# Designing a minibinder for a DUF664 protein

The target is a DUF664 domain-containing protein from Gammaproteobacteria.

Target sequence: MMLQQFRVLAAYHRQMNRQFYAACAGLDDVELKQDRGAFFKSIFGTLNHMLLTDRLWLGGFTGQPVEFGSLDDELYADFGELRTEREHTDAAIEAWVVTLTTAALGKPFSPGPPFPLWLTVTHFFNHQTHHRGQLSALLSQCGVDYGTTDLPWVEGVAGAY

Starting binder sequence: MIYRETVENGDKMAIIIKETSDDPADDKYEAYFYRKNPSGEFKFEEYAFLVEKTYDRLLAGEP

The two are predicted to dock like this:
């Protein structure tokens, strides 16, 4: 059951990114990068942070930690490049999730936080949902529709369970 | 061996950890990052796996 849940969360995460990036594609650079008072300032800053943290976690999980300057790094200044790299990362997350085993999930990941891997992986997806909530508020303030977010009804999720 | 250091730079702080092994290529690095909130308290922000270069940069006090 836990393995299936994480495959569902990965499919949901990928579909949400497709929807939110499609919604953001209708905004120009000024709108994307405008400081709106969010924790990472702008829509674009939030998108960059979400990609950075996914790559940091995935790098550690796959034994290929990534280099970064700070948690505030702008990985890509160009929206199209950011979108392409988001798509690559989502594919890598789905590929990684299918490698998980129940035995591994019951133990701490090394190196890593001292709690069971299933909790760390849950945090991995939950952290993205937290920032997606911030992103949805910013997009709503811009009058932008980002689609359905209710997990069981999201396109692509039915195929993951 | 486990090496644990607290590094601070302005409103940011990190606890950085190096775990050595018999083969240095298997050395592992991680960080717990904190940021000051409006009340001046450091709040946990993020965990990250590190490469050696990032660990060394943080240990040297670079942002």

All structures and outcomes here are computed predictions, and none has been tested experimentally.

## Around the target's Glu67 and Phe68

The first mutant, T54Y, replaces a threonine in the binder's helix 1 that only grazes target Glu67 and Phe68. Carrying T54Y, the binder is predicted to attach far less firmly than the starting design. The model finds no reliable pose, perhaps because the ring needs more room than this site offers.

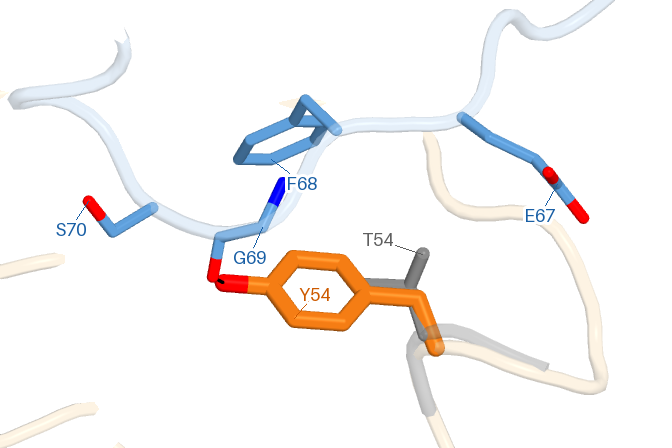
T54Y beside target Glu67, Phe68, Gly69 and Ser70, with the old side chain gray, the new one orange and the target blue. In every panel, a dashed line is a polar contact in that particular model; the description keeps to bonds found in a majority of the models.

F33S and L50N come together. Binder Phe33, on strand 3, rests against target Phe68 and Leu71, while Leu50, on strand 4, also meets Phe68. With both introduced, predicted affinity falls sharply. No convincing complex emerges. Polar side chains probably cover this hydrophobic patch poorly, though the two effects cannot be separated.

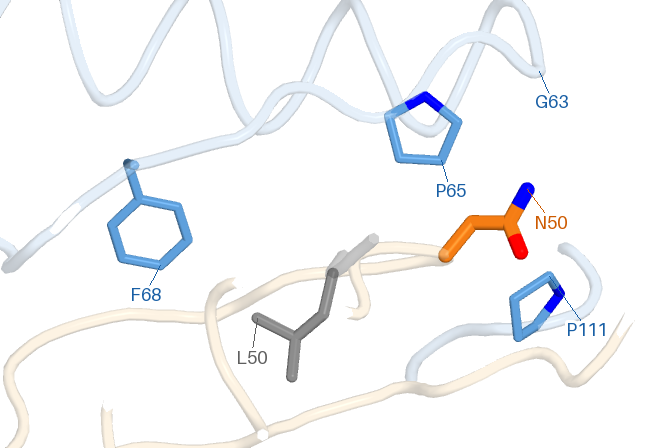
L50N, laid onto the earlier design's pose, with target Gly63, Pro65, Phe68 and Pro111.

K53Y replaces a helix 1 lysine that lies along target Glu67 and forms a salt bridge with it. With K53Y in place, the binder is expected to underperform the working design, still the starting sequence. Its placement is uncertain, but losing the positive charge opposite Glu67 is a likely cost.

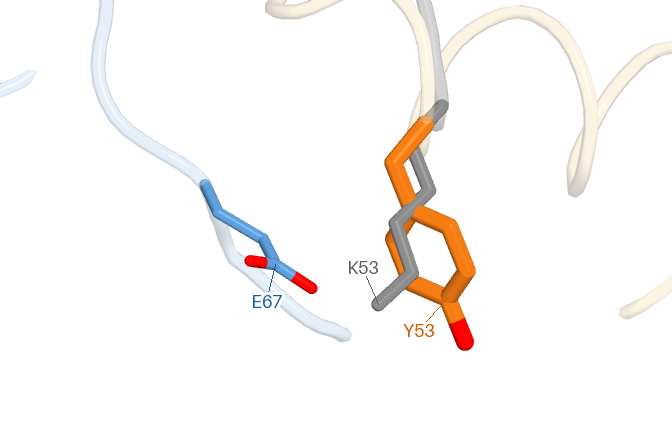
K53Y and target Glu67.

L50F swaps the binder's leucine against target Phe68 for an aromatic residue. Carrying it, the binder is predicted to hold less firmly. The model cannot place it confidently. Phenylalanine is still hydrophobic, so size or shape probably matters here as well.

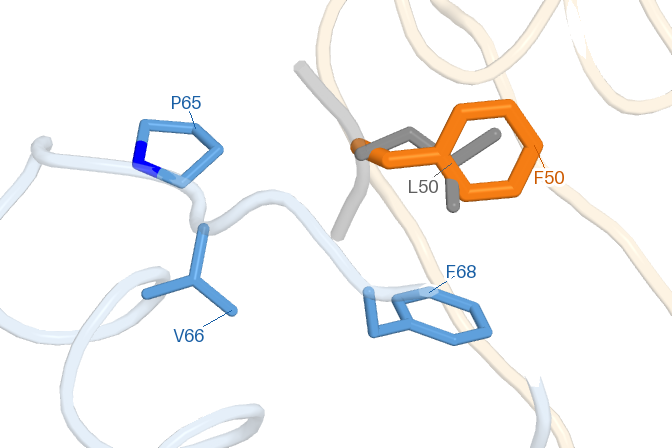
L50F with target Pro65, Val66 and Phe68.

## Strand 4 and the target's Trp57

E46G removes a binder side chain that hydrogen-bonds to target Trp57 and touches Leu71. With E46G introduced, computed affinity holds about steady, and the working design is unchanged. Glycine barely reaches Leu71. The glutamate apparently adds little overall, perhaps because its hydrogen bond only offsets the cost of a charge among hydrophobic residues.

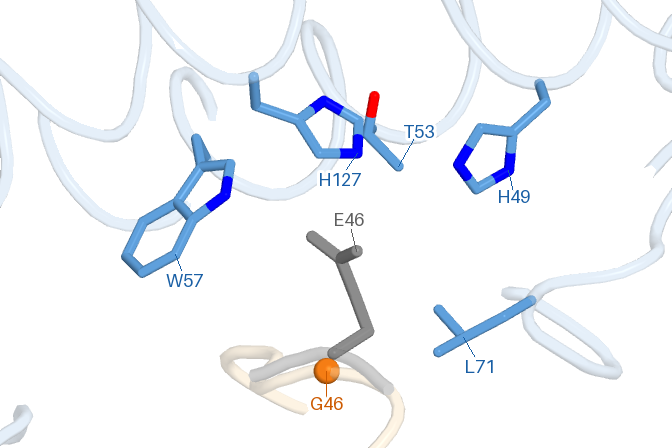
E46G with target His49, Thr53, Trp57, Leu71 and His127.

A48W enlarges a strand 4 alanine that sits against target Phe68. With tryptophan in place, the binder is predicted to fall far short of the working design. There is no dependable pose. The alanine's methyl group probably marks a close approach that cannot accommodate an indole.

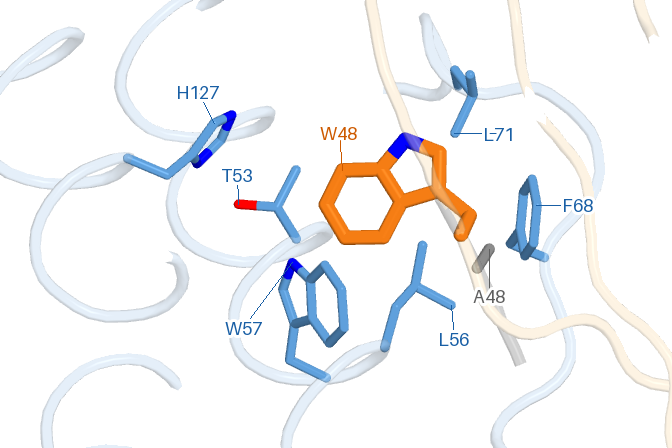
A48W with target Thr53, Leu56, Trp57, Phe68, Leu71 and His127.

Y47H alters the binder's tyrosine that contacts target Trp57, Gly112 and Pro113. Carrying Y47H, the binder is expected to attach less firmly. The binding geometry is unresolved, but a smaller, more polar ring may cover the tryptophan and proline less well.

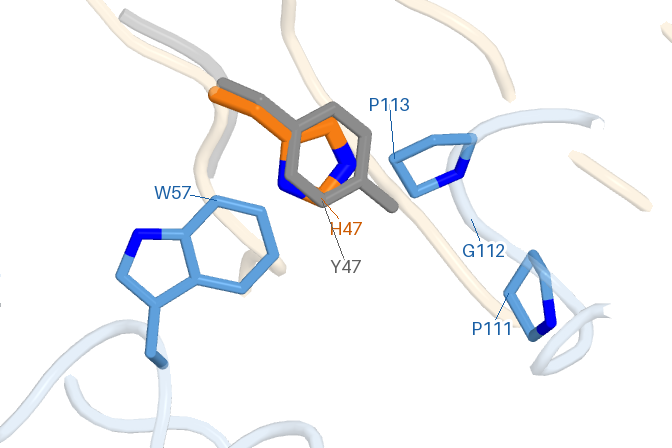
Y47H with target Trp57, Pro111, Gly112 and Pro113.

## Helix 1 against the target loop

T54V returns to the binder's threonine at the fringe of target Glu67 and Phe68. With valine introduced, predicted affinity rises, and this mutant becomes the working design. Val54 sits snugly against both residues, plausibly because exchanging a hydroxyl for a methyl adds nonpolar surface at nearly the same size. Elsewhere, binder Glu30, Tyr32 and Glu46 gain contact with target Pro111, Pro113 and Thr53, respectively, while binder Phe49 loses Trp57 and Phe109.

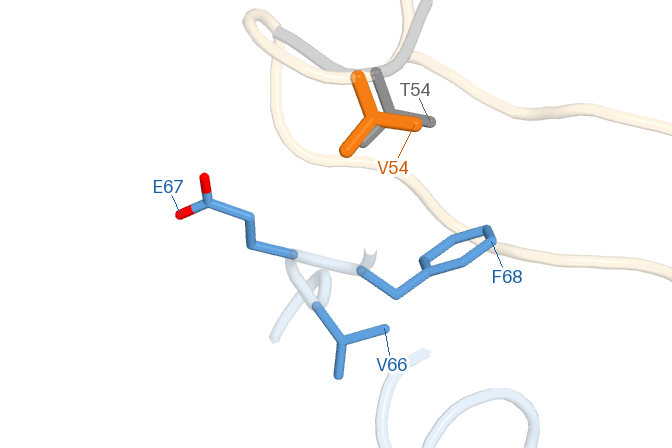
T54V with target Val66, Glu67 and Phe68.

V54L lengthens the binder side chain now resting on target Glu67 and Phe68. With leucine in place, the binder is predicted to underperform the working design by a wide margin. No trustworthy pose results. As with tyrosine, the likely problem is bulk, although the loss of valine's branching near the backbone may also matter.

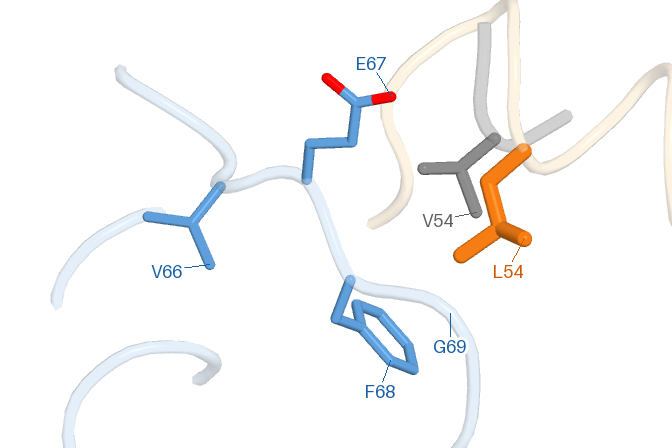
V54L with target Val66, Glu67, Phe68 and Gly69.

The next mutant combines Y32V, at the strand 3 tyrosine touching target Pro113, with V54F, opposite Glu67 and Phe68. Carrying both, the binder is expected to attach far less firmly. The model settles on no clear complex. This fits a size limit at binder position 54, but removing the Tyr32 ring could also contribute.

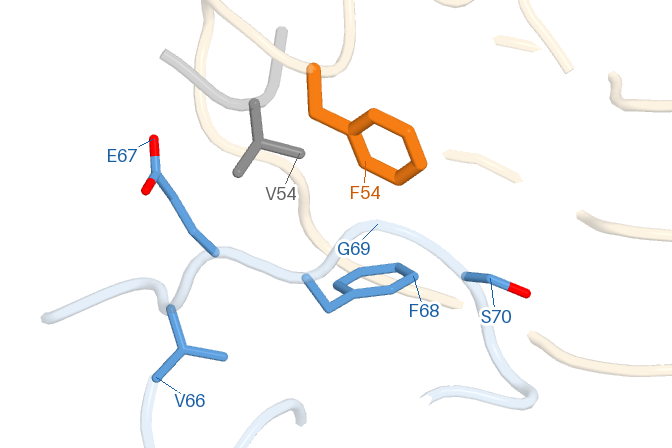
V54F with target Val66, Glu67, Phe68, Gly69 and Ser70.

## Between the target's Pro65 and Pro111

F49Y adds a hydroxyl to a strand 4 ring that touches target Gly60, Gly63, Pro65 and Pro111. This residue's backbone also hydrogen-bonds to that of target Val66. With F49Y introduced, computed affinity rises, and the replacement joins T54V in the working design. Tyr49 keeps those contacts and reaches Gln64, while binder Tyr47 gains a hydrogen bond to the Pro111 backbone. Tyrosine may suit the site by keeping a flat ring against the glycines and prolines while offering a polar tip.

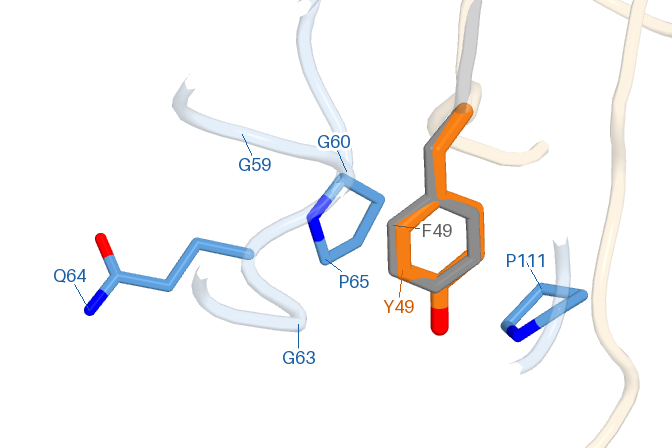
F49Y with target Gly59, Gly60, Gly63, Gln64, Pro65 and Pro111.

Y49I puts a branched aliphatic side chain in place of that binder ring spanning target Gly60, Gly63, Gln64, Pro65 and Pro111. With isoleucine in place, the binder is predicted to trail the working design badly. Ile49 gains Phe109 but loses Gly63, Gln64 and the backbone bond to Val66. Binder Glu30 and Tyr32 also let go of the target's Pro111–Pro113 stretch. New contacts from binder Lys28 and Lys53 do not compensate, which suggests the ring helps seat the whole sheet.

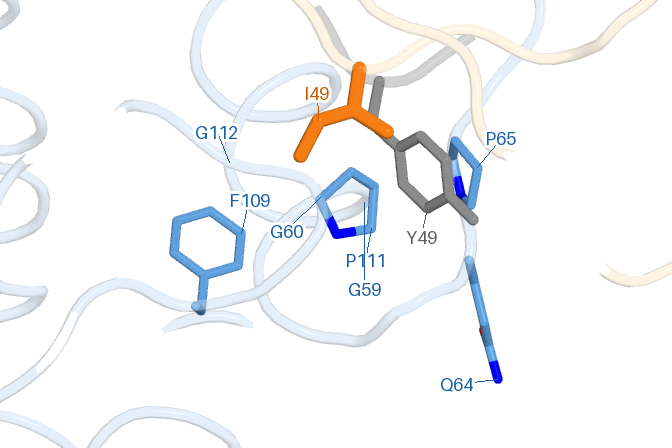
Y49I with target Gly59, Gly60, Gln64, Pro65, Phe109, Pro111 and Gly112.

## The binder's sheet, from target Asp72 to Pro113

E8I changes a strand 1 glutamate with no persistent target contact. Carrying E8I, the binder is predicted to attach far less firmly. Ile8 touches target Asp72, binder Lys12 loses its salt bridge to that aspartate, and binder Asp11 brings a like charge close. These changes probably outweigh new contacts from binder Thr20 to target Pro111 and from Glu46 to Thr53.

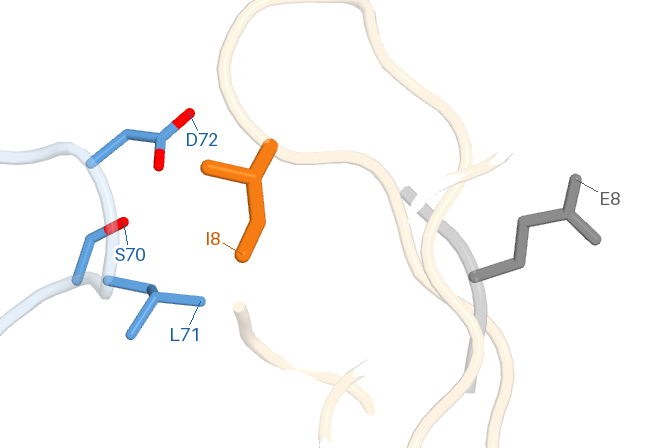
E8I, with the old binder laid onto the new pose, beside target Ser70, Leu71 and Asp72.

M13K and E46Q are made together. Binder Met13, on strand 2, has no lasting target contact, while Glu46 touches target Thr53, Leu56 and Leu71 and hydrogen-bonds to Trp57. With both introduced, predicted affinity rises, and both enter the working design. Lys13 also makes no steady contact. Gln46 keeps the same neighbors, resting against Trp57 without the hydrogen bond. A neutral amide may suit this largely nonpolar patch, but both replacements make the binder's net charge more positive, and neither can be credited alone.

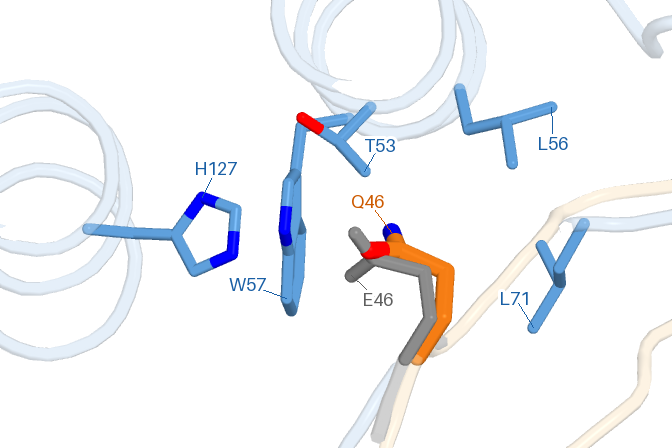
E46Q with target Thr53, Leu56, Trp57, Leu71 and His127.

Y32L and Q46V replace the binder's ring on target Pro113 and its glutamine against Thr53, Leu56, Trp57 and Leu71. With this pair in place, the binder is expected to perform far below the working design. Val46 keeps the glutamine's partners, but Leu32 leaves Pro113. Binder Ala48 loses target Phe68, while binder Phe44 and Glu45 pick up Trp57 and His49. The sheet may have shifted, and either replacement could be responsible.

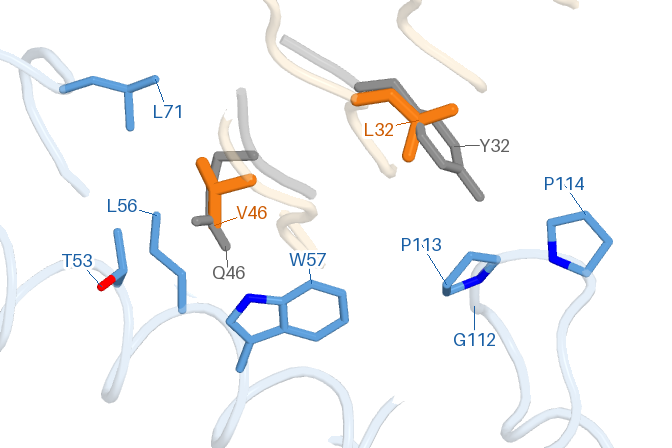
Q46V and Y32L with target Thr53, Leu56, Trp57, Leu71, Gly112, Pro113 and Pro114.

F33L and A48I act on either side of target Phe68, which both binder residues touch. Phe33 also meets target Leu71, and Ala48 meets Leu56. Carrying both replacements, the binder is predicted to hold less firmly. The new residues keep the same partners, so the contacts do not explain the drop. Crowding at position 48 would agree with A48W, but the lost ring at 33 is also a candidate.

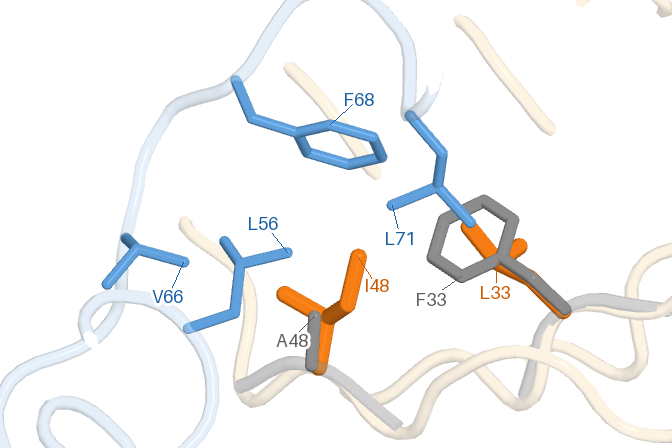
A48I and F33L with target Leu56, Val66, Phe68 and Leu71.

Y47M replaces the binder's tyrosine that now touches target Trp57, Phe109, Gly112 and Pro113 and hydrogen-bonds to the Pro111 backbone. With methionine introduced, computed affinity falls. Met47 keeps Trp57, Phe109 and Pro113 but loses Gly112 and the hydrogen bond. Binder Tyr32 gains a bond to the Gly112 backbone, and Phe44 and Gln46 make new interactions with Trp57, apparently without making up the loss. Together with Y47H, this suggests the site prefers tyrosine's broad ring and hydroxyl.

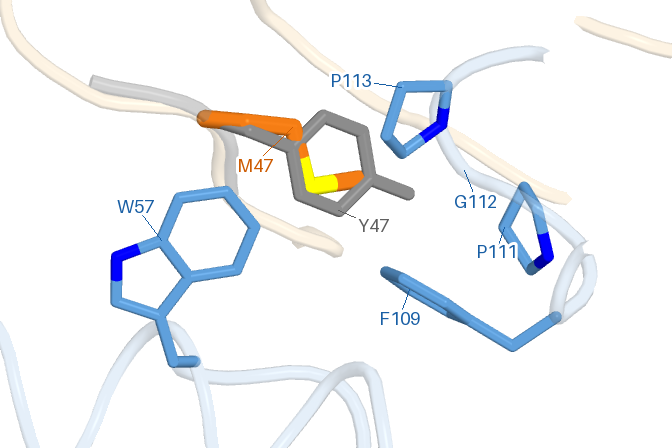
Y47M with target Trp57, Phe109, Pro111, Gly112 and Pro113.

E45K and Y49T both lie on strand 4. Binder Glu45 touches target Leu71 near the like-charged Asp72, and Tyr49 fills the space between Pro65 and Pro111. With both in place, the binder is predicted to underperform the working design. Lys45 makes no stable contact, and Thr49 keeps only Pro65. Binder Val51 loses target Val66, including their backbone bond, and Gln46 loses Trp57, although Tyr47 gains a bond to the Gly112 backbone. Losing the ring is a plausible cause, given Y49I, but the effect of E45K is not isolated.

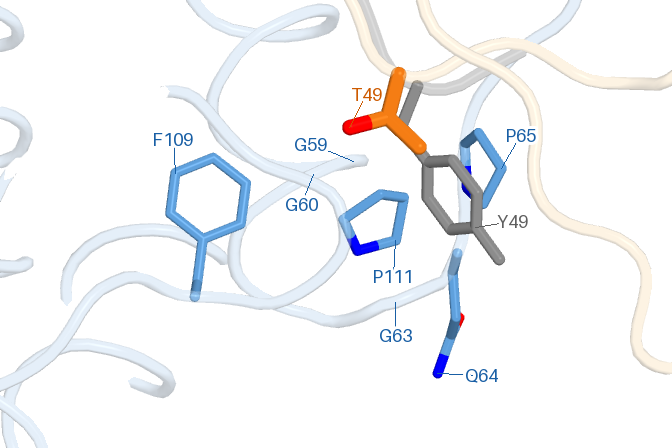
Y49T with target Gly59, Gly60, Gly63, Gln64, Pro65, Phe109 and Pro111.

## The resulting interface

The best design carries M13K, E46Q, F49Y and T54V. It is predicted to bind far better than the starting design, with a confidently modelled interface.

Final binder sequence: MIYRETVENGDKKAIIIKETSDDPADDKYEAYFYRKNPSGEFKFEQYAYLVEKVYDRLLAGEP

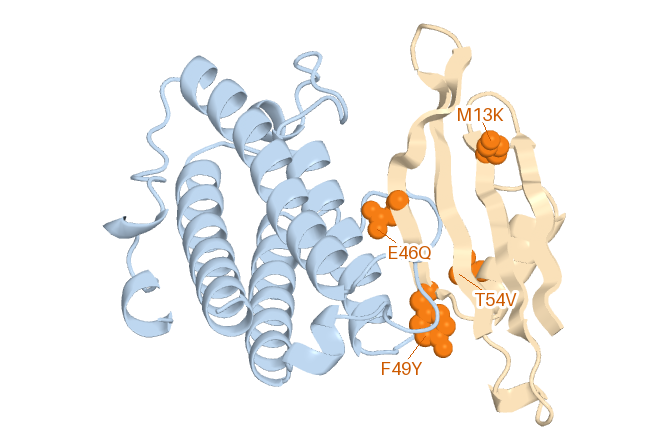
The final complex, with the target pale blue, the binder pale orange and the side chains that differ from the start as orange spheres.

The predictions favor an interface centered on the binder's strand 4. Tyrosine is preferred at position 47, against target Trp57 and the Phe109–Pro113 loop, and at 49, between Pro65 and Pro111. The backbones of binder Tyr49 and Val51 pair with target Val66. Binder Tyr32 on target Pro113 seems worth keeping, though it is never changed alone.

Around target Phe68, the modelled preference is for hydrophobic side chains of the right size: alanine at binder position 48, leucine at 50 and valine at 54, with Phe33 alongside. Larger residues at 48, 50 and 54 fare worse in every mutant containing them. Position 46 tolerates glycine, and glutamine is favored there in combination with Lys13.

At the edges, the predictions favor positive binder residues facing the target's acids: Lys53 at Glu67, and Lys12 and Arg35 at Asp72. Binder Arg57 adds hydrogen bonds to the backbone of target Phe68 and Gly69. The models argue against crowding Phe68 or stripping it of hydrophobic cover, giving up the rings at binder positions 47 and 49, and bringing hydrophobic or acidic side chains up to Asp72 at the expense of a salt bridge.